Reading a nanobody interface on a cupin domain

A phenylalanine sits between an asparagine and a tyrosine, just where a strand of our target gives way to a loop. The target is a cupin type-2 domain-containing protein, possibly one domain of it, and the binder is a 112-residue nanobody. All structures and binding effects here are computed, not measured, and may be mistaken.

Target sequence: MPLSSTEDRLGRPSRSRVEKKQRRKSANFNFSLVNFYAGAKNKFHSHTSDQILFVTKGEGIVASEAEEVGISTGDTAFIPAGEKHWHGAADGQDFTHISLTGADSETTQYDD

Starting binder: EVQLVESGGGLVQAGGSLRLSCVASGIDISNNKLAWYRQPPGNERDWVATIVLGVTEYADSVKGRFTVSRDNAKNTLYLQMNSLEPEDTATYYCWDNNVYIWGQGTLVTVSS

Modelled complex:
Amino acid sequence: MPLSSTEDRLGRPSRSRVEKKQRRKSANFNFSLVNFYAGAKNKFHSHTSDQILFVTKGEGIVASEAEEVGISTGDTAFIPAGEKHWHGAADGQDFTHISLTGADSETTQYDD
Amino acid sequence: EVQLVESGGGLVQAGGSLRLSCVASGIDISNNKLAWYRQPPGNERDWVATIVLGVTEYADSVKGRFTVSRDNAKNTLYLQMNSLEPEDTATYYCWDNNVYIWGQGTLVTVSS
């Protein structure tokens, strides 16, 4: 089940930023804000880059195959490249976090 | 749990149109990078279109015929498919690139 992440994104020399009319994008990082509601969680996946999660609101769980760890507002979780993990809101809670990965990061999702 | 549920697939004559929907639950998709992929029978899953914050991108094979959009109030991603061709026959999946979740897919069959 190949996952394509080949859509163009572009960071590059200052002149080229104009020619693509793209949103502001970091050449080196993907940065986003993610909202989970009512205890919702994603599935096991891995990234080809490291991932940093920073909790901005609520209560969440980050899990590897070895452990589950609760995280809350102000906490930072570091997930090494290649590590199979999932995350989401703690049961009955909402959970908002920043996600930071490498700009060229590719994700593999492992089916149920 | 986070879920993406596609609908709107079916059988359609070449030259026809379909509108696919992908309803998200457990997350807010408003600021997420969302995409449509398709898997033709016996083939790999191919990227079709991406939307993030109102900016859209399309695979060359569908550009001008397909339009991706979303309705944040309904937490729903759409794919409007016009001028359909037999080569568009595939199972269509939505993907949320912020939480790394696939939908279950909806089958589109275009007859000649």
């Amino acid at each position: 089940m190949p996952l394509s992440s080949t859509e163009d994104r572009l960071g590059r020399p200052s002149r080229s930023r104009v020619e693509k009319k793209q949103r502001r994008k970091s050449a080196n990082f993907n940065f986003s804000l993610v909202n989970f509601y009512a205890g919702a969680k994603n599935k096991f996946h891995s990234h080809t880059s490291d991932q940093i999660l920073f909790v901005t609101k609520g209560e969440g769980i980050v899990a590897s195959e070895a452990e589950e760890v609760g995280i809350s507002t102000g906490d930072t979780a570091f997930i090494p490249a290649g590590e199979k993990h999932w995350h989401g809101a703690a049961d009955g809670q909402d959970f908002t976090h920043i996600s930071l990965t490498g700009a060229d990061s590719e994700t593999t999702q492992y089916d149920d | 749990e986070v879920q993406l549920v596609e609908s709107g697939g079916g059988l359609v004559q070449a030259g026809g149109s379909l509108r696919l929907s992908c309803v998200a639950s457990g997350i807010d998709i408003s600021n997420n990078k969302l995409a449509w992929y398709r898997q033709p029978p016996g083939n790999e899953r191919d990227w079709v279109a991406t939307i993030v914050l109102g900016v859209t991108e399309y695979a060359d094979s569908v550009k001008g015929r397909f339009t991706v959009s979303r309705d944040n109030a309904k937490n729903t991603l759409y794919l409007q498919m016009n001028s359909l061709e037999p080569e568009d026959t595939a199972t269509y999946y939505c993907w949320d690139n912020n939480v790394y979740i696939w939908g279950q897919g909806t089958l589109v069959t275009v007859s000649s």

Numbering runs sequentially along each chain and follows no antibody scheme. That phenylalanine is target F36. The binder's CDR1 lies along target N35 to Y37, while its CDR3 reaches V34, N42 and H47. Every change is made in the binder, and each variant is compared with the reference, the best design so far.

1. Problem: Binder I27, in CDR1, rests against target F36. True or false: I27L would raise predicted affinity. Solution: False; predicted affinity falls sharply, and no reliable binding arrangement emerges. Leucine matches isoleucine in size but branches farther from the backbone, so shape probably matters here. The starting design remains the reference.

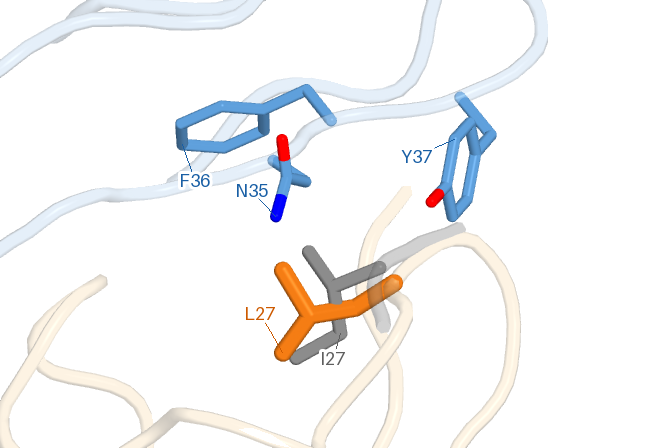
I27L near target N35, F36 and Y37, with the old side chain gray, the new one orange and the target's residues blue. Only one of the repeated predictions is pictured each time, with dashes for its possible hydrogen bonds; a bond that most other predictions lack is treated as absent in the text.

2. Problem: Binder D28 makes a backbone hydrogen bond with target N35 and touches Y37. Binder Y100, in CDR3, meets target H45, H47 and T107 and hydrogen-bonds to Q51. Does D28S+Y100T help or harm predicted binding? Solution: It harms it greatly, leaving the binder's placement uncertain. Both side chains shrink and may cover too little surface, but we cannot divide the blame.

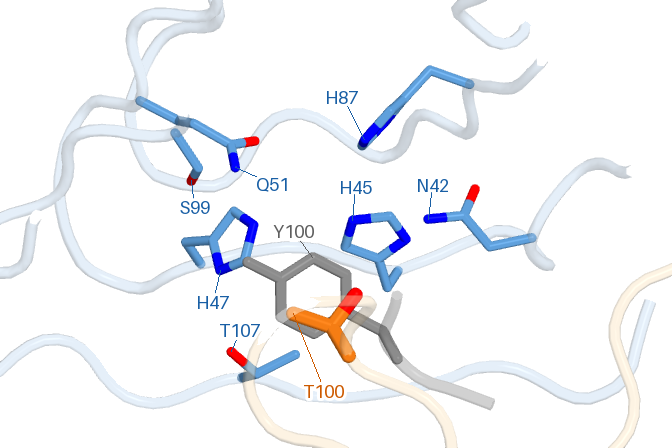
Y100T with target H45, H47, Q51 and T107.

3. Problem: Binder V52, in CDR2, has no lasting contact with the target. What is the verdict on V52I? Solution: Neutral, by prediction. Isoleucine makes no lasting contact either, so its extra carbon presumably has nothing to bury against. The reference stands.

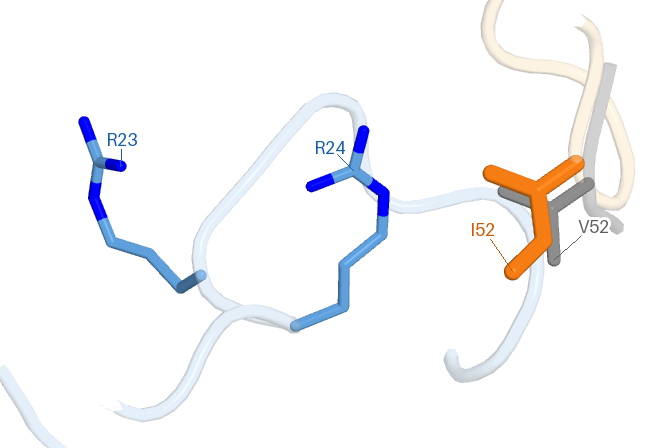
V52I with target R23 and R24.

4. Problem: Return to binder D28, bonded to the backbone of target N35 and touching Y37. Is D28W good or bad for modelled binding? Solution: Good. The binder shifts, and tryptophan keeps the backbone bond while lying against both N35 and Y37. Binder G26 gains a further hydrogen bond to Y37, and I27 now reaches N35. A broad ring probably covers these flat amide and aromatic groups better than a short, charged side chain does. This variant becomes the reference.

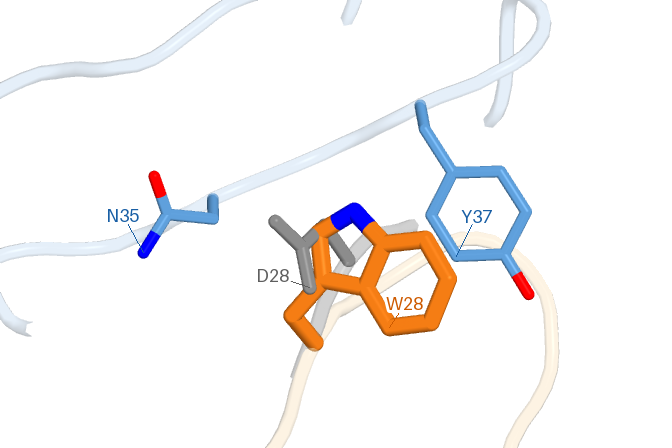
D28W beside target N35 and Y37.

5. Problem: Binder L53, in CDR2, makes no persistent target contact. True or false: L53A would boost predicted affinity. Solution: False; it stays about level. The binder moves, but alanine also stays clear of the target, suggesting that this side chain contributes little. We keep the reference.

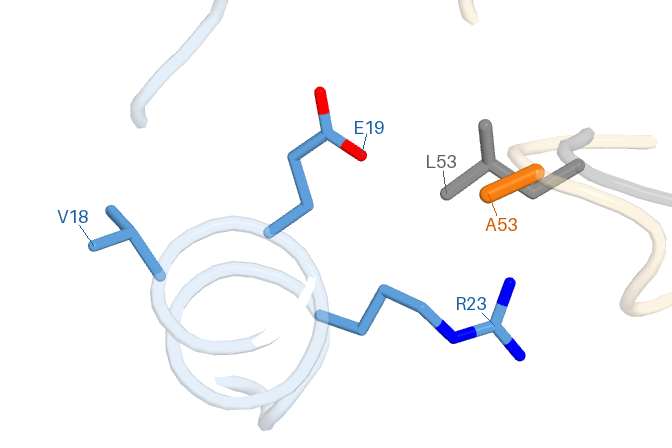
L53A with target V18, E19 and R23.

6. Problem: Binder G26, in CDR1, hydrogen-bonds through its backbone to target Y37. Tell me plainly, does G26V help or harm in the model? Solution: It harms badly, and no dependable complex forms. Glycine permits close approach and backbone angles that other residues find costly, and the pairing with Y37 may need either.

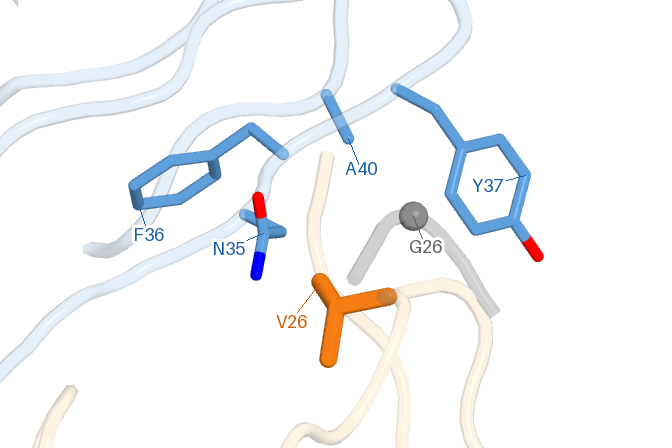
G26V laid onto the earlier design's pose, near target N35, F36, Y37 and A40.

7. Problem: Binder G26 pairs with target Y37, and binder I27 contacts N35 and F36. Your verdict on G26R+I27Y? Solution: Strongly detrimental, the prediction says, with no trustworthy placement. Losing glycine could be enough to explain this, so we learn little about tyrosine at 27.

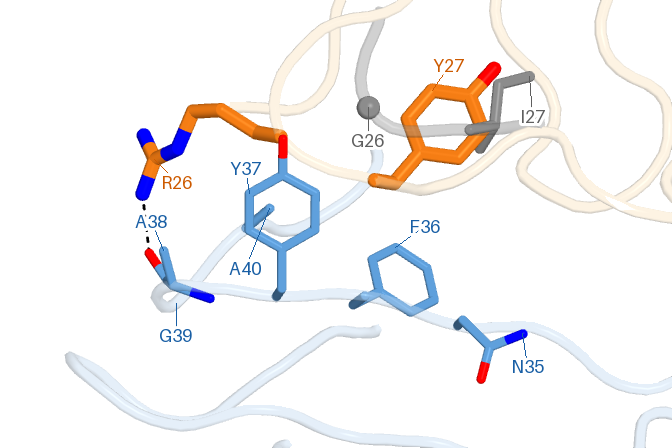
G26R+I27Y beside the target stretch from N35 to A40.

8. Problem: Binder I27 leans on target N35 and F36. Good or bad for predicted binding: I27A? Solution: Very bad; the model cannot settle on a complex. A lone methyl group probably leaves too little nonpolar surface against the phenylalanine ring.

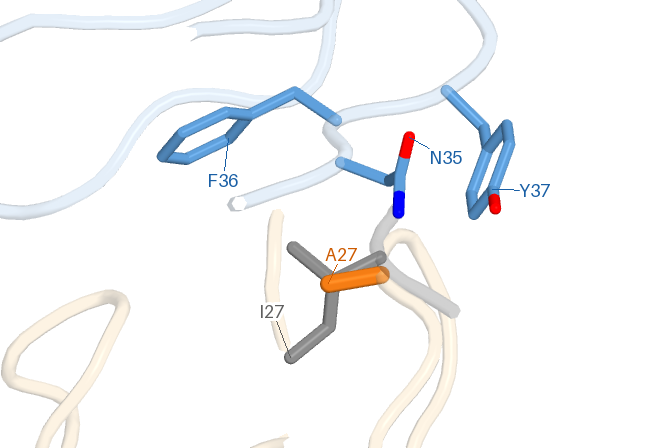
I27A with target N35, F36 and Y37.

9. Problem: Take the same binder isoleucine, against target N35 and F36. True or false: I27W would raise computed affinity. Solution: False; it is roughly unchanged. Tryptophan keeps F36 but loses N35, and the binder shifts. Binder V2 trades target A40 for N42, binder N98 gains a hydrogen bond to S32, and binder I101 leaves N42 and K43. Gains and losses may cancel, though the contacts do not explain why tryptophan is tolerated when leucine is not. The reference stays.

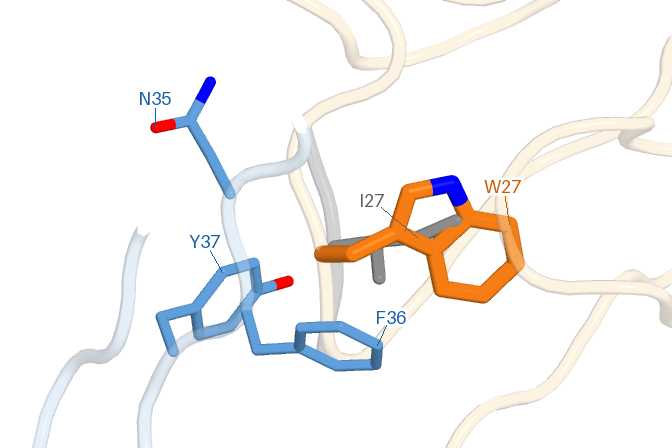
I27W with target N35, F36 and Y37.

10. Problem: Binder G26 holds target Y37 through backbone hydrogen bonds. Does G26D help or harm? Solution: It does great harm to predicted binding, and the placement becomes unreliable. A charged side chain fares as poorly as nonpolar valine, which points to a need for glycine's small size or flexibility.

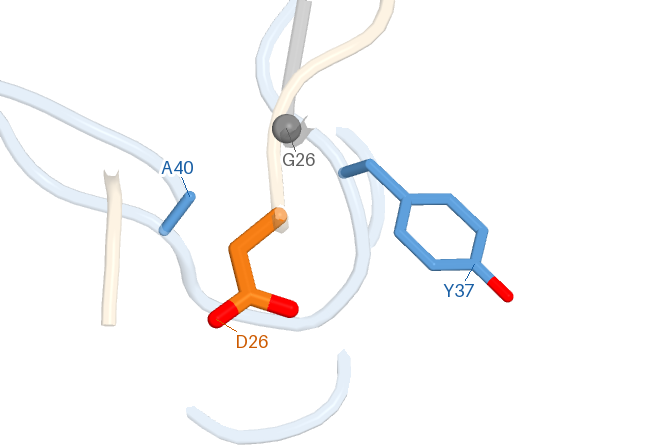
G26D near target Y37 and A40.

11. Problem: In the current reference, binder Y100 touches target H45, H47 and T107 and makes a backbone hydrogen bond to Q109. Verdict on Y100W? Solution: Detrimental, as modelled. Tryptophan retains only H47, and the binder shifts, with V2 losing target A40 and K41, backbone bond included. The larger ring may be accommodated only at the cost of contacts elsewhere.

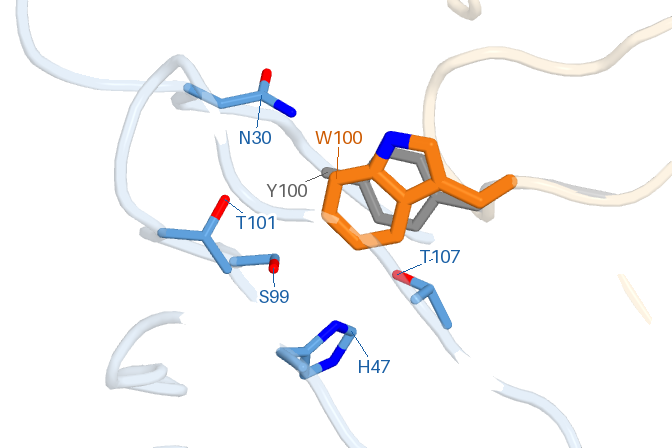
Y100W with target H47, S99, T101 and T107, the old binder laid onto the new pose.

12. Problem: Binder W95, in CDR3, has no stable contact with the target. Is W95M good or bad for binding? Solution: Bad, in the prediction. Methionine makes no stable contact either, yet the binder moves and its V99 and I101 both lose target N42. The tryptophan may support the shape of CDR3, an indirect role that its own contacts would not reveal.

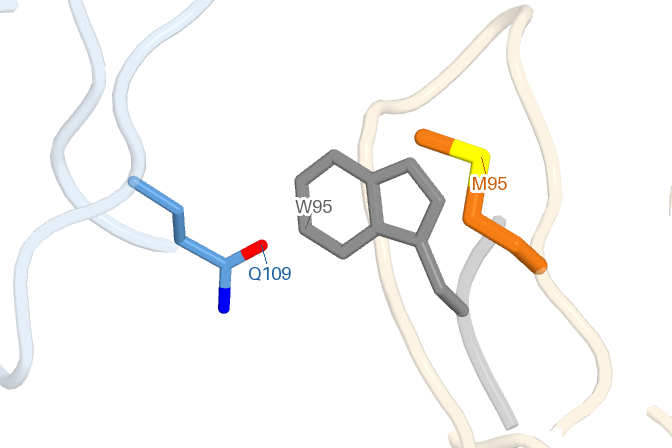
W95M with target Q109.

13. Problem: Binder I27 still lies against target N35 and F36. True or false: I27V would boost predicted affinity. Solution: True, it goes up. The binder shifts, and valine only grazes target V34 through Y37, so the contacts alone do not explain the gain. Valine keeps isoleucine's branch next to the backbone, which suits an extended strand, and its smaller size may ease the fit. This cannot be a strict requirement, since tryptophan is tolerated. The new reference carries D28W+I27V.

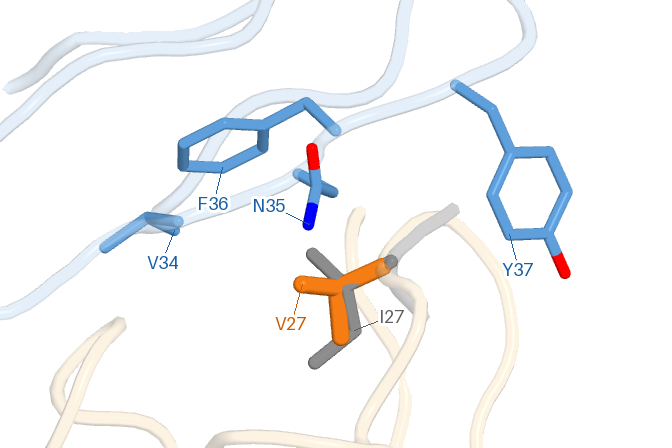
I27V alongside target V34, N35, F36 and Y37.

14. Problem: Binder G26 bonds to target Y37, while binder V55, in CDR2, makes no lasting contact. Does G26Y+V55I help or harm modelled binding? Solution: It harms severely, and no credible complex emerges. Earlier results make the loss of glycine the likelier cause, although V55I is never tested alone.

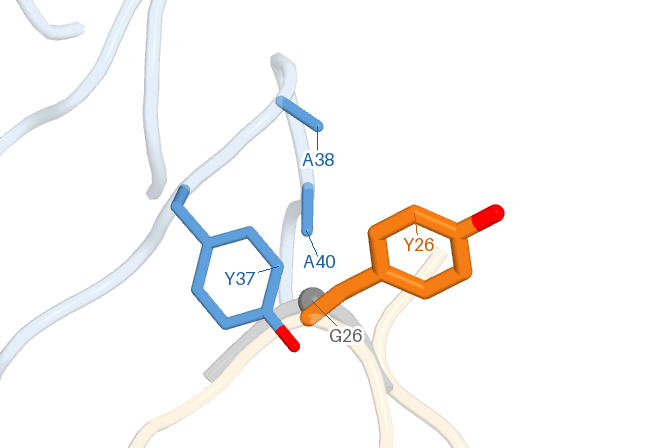
G26Y near target Y37, A38 and A40.

15. Problem: Binder G26 pairs with target Y37, and binder Y100 meets H45, H47 and T107 while hydrogen-bonding to Q51. What verdict for G26L+Y100L? Solution: The prediction is heavily detrimental, with the binder's position unresolved. Every replacement of G26 so far has gone this way, so this variant cannot tell us what leucine does at 100.

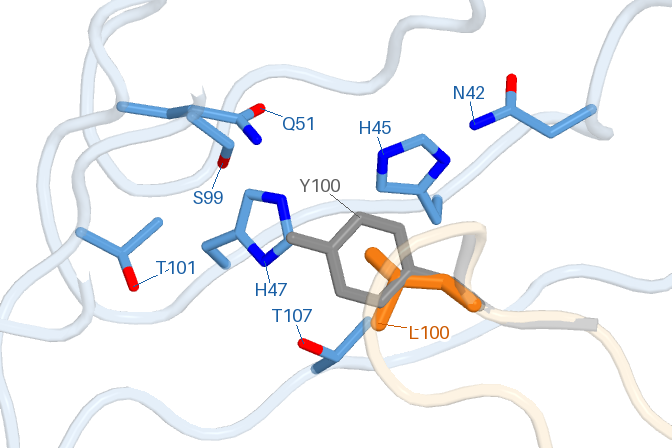
Y100L laid onto the earlier design's pose, among target H45, H47, Q51 and T107.

16. Problem: Binder W28 covers target N35 and Y37 and bonds to the N35 backbone; binder N98, in CDR3, touches V34. Good or bad: W28S+N98V? Solution: Very bad for predicted binding. Serine keeps the backbone bond and the Y37 contact but no longer covers N35, and binder G26 loses its extra bond to Y37. Valine touches target S32 and V34. Losing the ring probably costs something, but so might losing asparagine's polar amide.

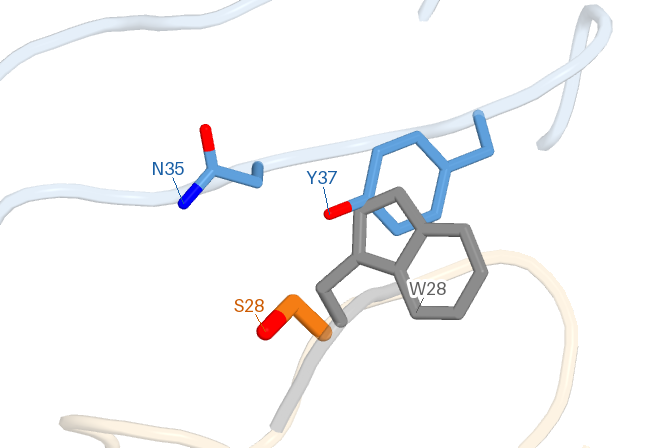
W28S beside target N35 and Y37.

17. Problem: Again binder W28 lies across target N35 and Y37. True or false: W28D, a return to the starting residue, would raise computed affinity. Solution: False; it goes down. Aspartate keeps only the backbone bond to N35, and a new contact between binder W102 and target Q109 does not make up the difference. This isolates position 28 and supports the inference that the ring's coverage matters. Tryptophan stays.

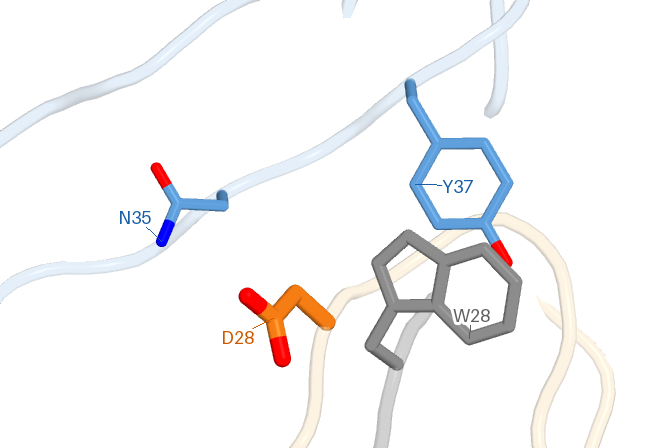
W28D beside target N35 and Y37.

18. Problem: Binder Y100 contacts target H45, H47 and T107 and hydrogen-bonds to Q51, while binder I101 rests on N42 and K43. Tell me plainly whether Y100L+I101L helps or harms predicted binding. Solution: It helps. L100 keeps only H47, and L101 just brushes Q109. Binder V99 loses target F36 and its bond to N42, while binder V27 gains firm contact with N35 and F36, and V2 reaches N42. A rearranged CDR3 may let CDR1 seat more closely, but neither change can take the credit alone. This variant becomes the reference.

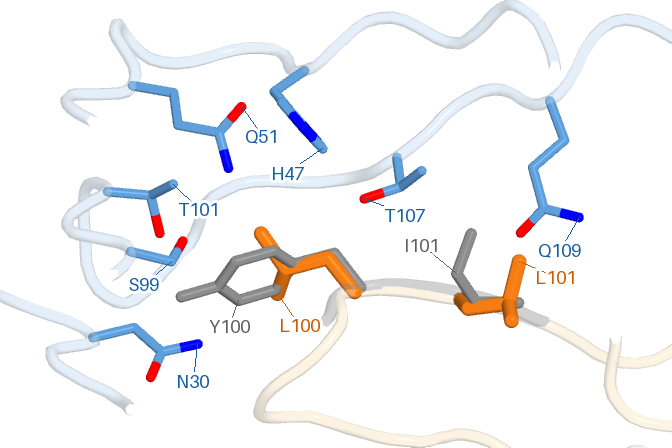
Y100L+I101L with target H47, Q51, T107 and Q109, the old binder laid onto the new pose.

The best design overall carries I27V+D28W+Y100L+I101L. It is predicted to bind far better than the start, and its interface is modelled with confidence.

Final binder: EVQLVESGGGLVQAGGSLRLSCVASGVWISNNKLAWYRQPPGNERDWVATIVLGVTEYADSVKGRFTVSRDNAKNTLYLQMNSLEPEDTATYYCWDNNVLLWGQGTLVTVSS

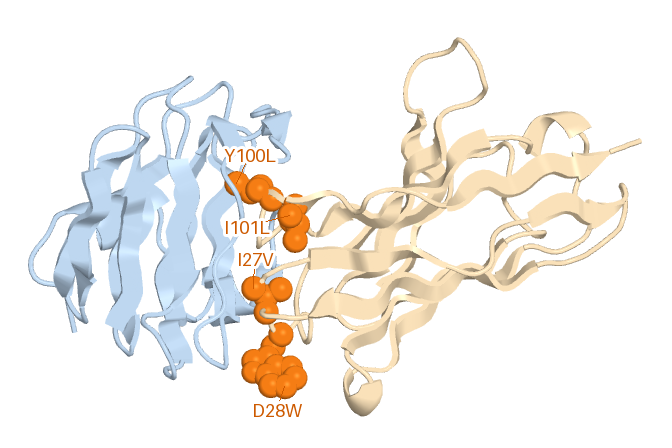
The whole final complex, with the target pale blue, the binder pale orange and the side chains that differ from the start as orange spheres.

So what does this target want? The predictions favor a CDR1 that pairs backbone to backbone with target N35 and Y37. That means glycine at binder 26, compact, branched valine at 27 against F36, and a broad tryptophan ring at 28 across N35 and Y37. The binder's N-terminus adds to this in the final model, though it is never varied: V2 nestles among target F36, A40, K41 and N42, and E1 forms a salt bridge with K43.

In CDR3, the predictions favor keeping W95, which finally touches target T107, and pairing leucines at 100 and 101, with L100 against H47. Binder N98 hydrogen-bonds to target S32 and L33, V99 meets V34, and the adjoining framework residue W102 holds Q109, although their separate contributions are untested.

The predictions argue against replacing G26, and against leucine or alanine at 27, aspartate at 28, methionine at 95 and tryptophan at 100. Serine at 28 is suspect, but appears only alongside other changes. The changes tried at CDR2 positions 52 and 53 make little predicted difference.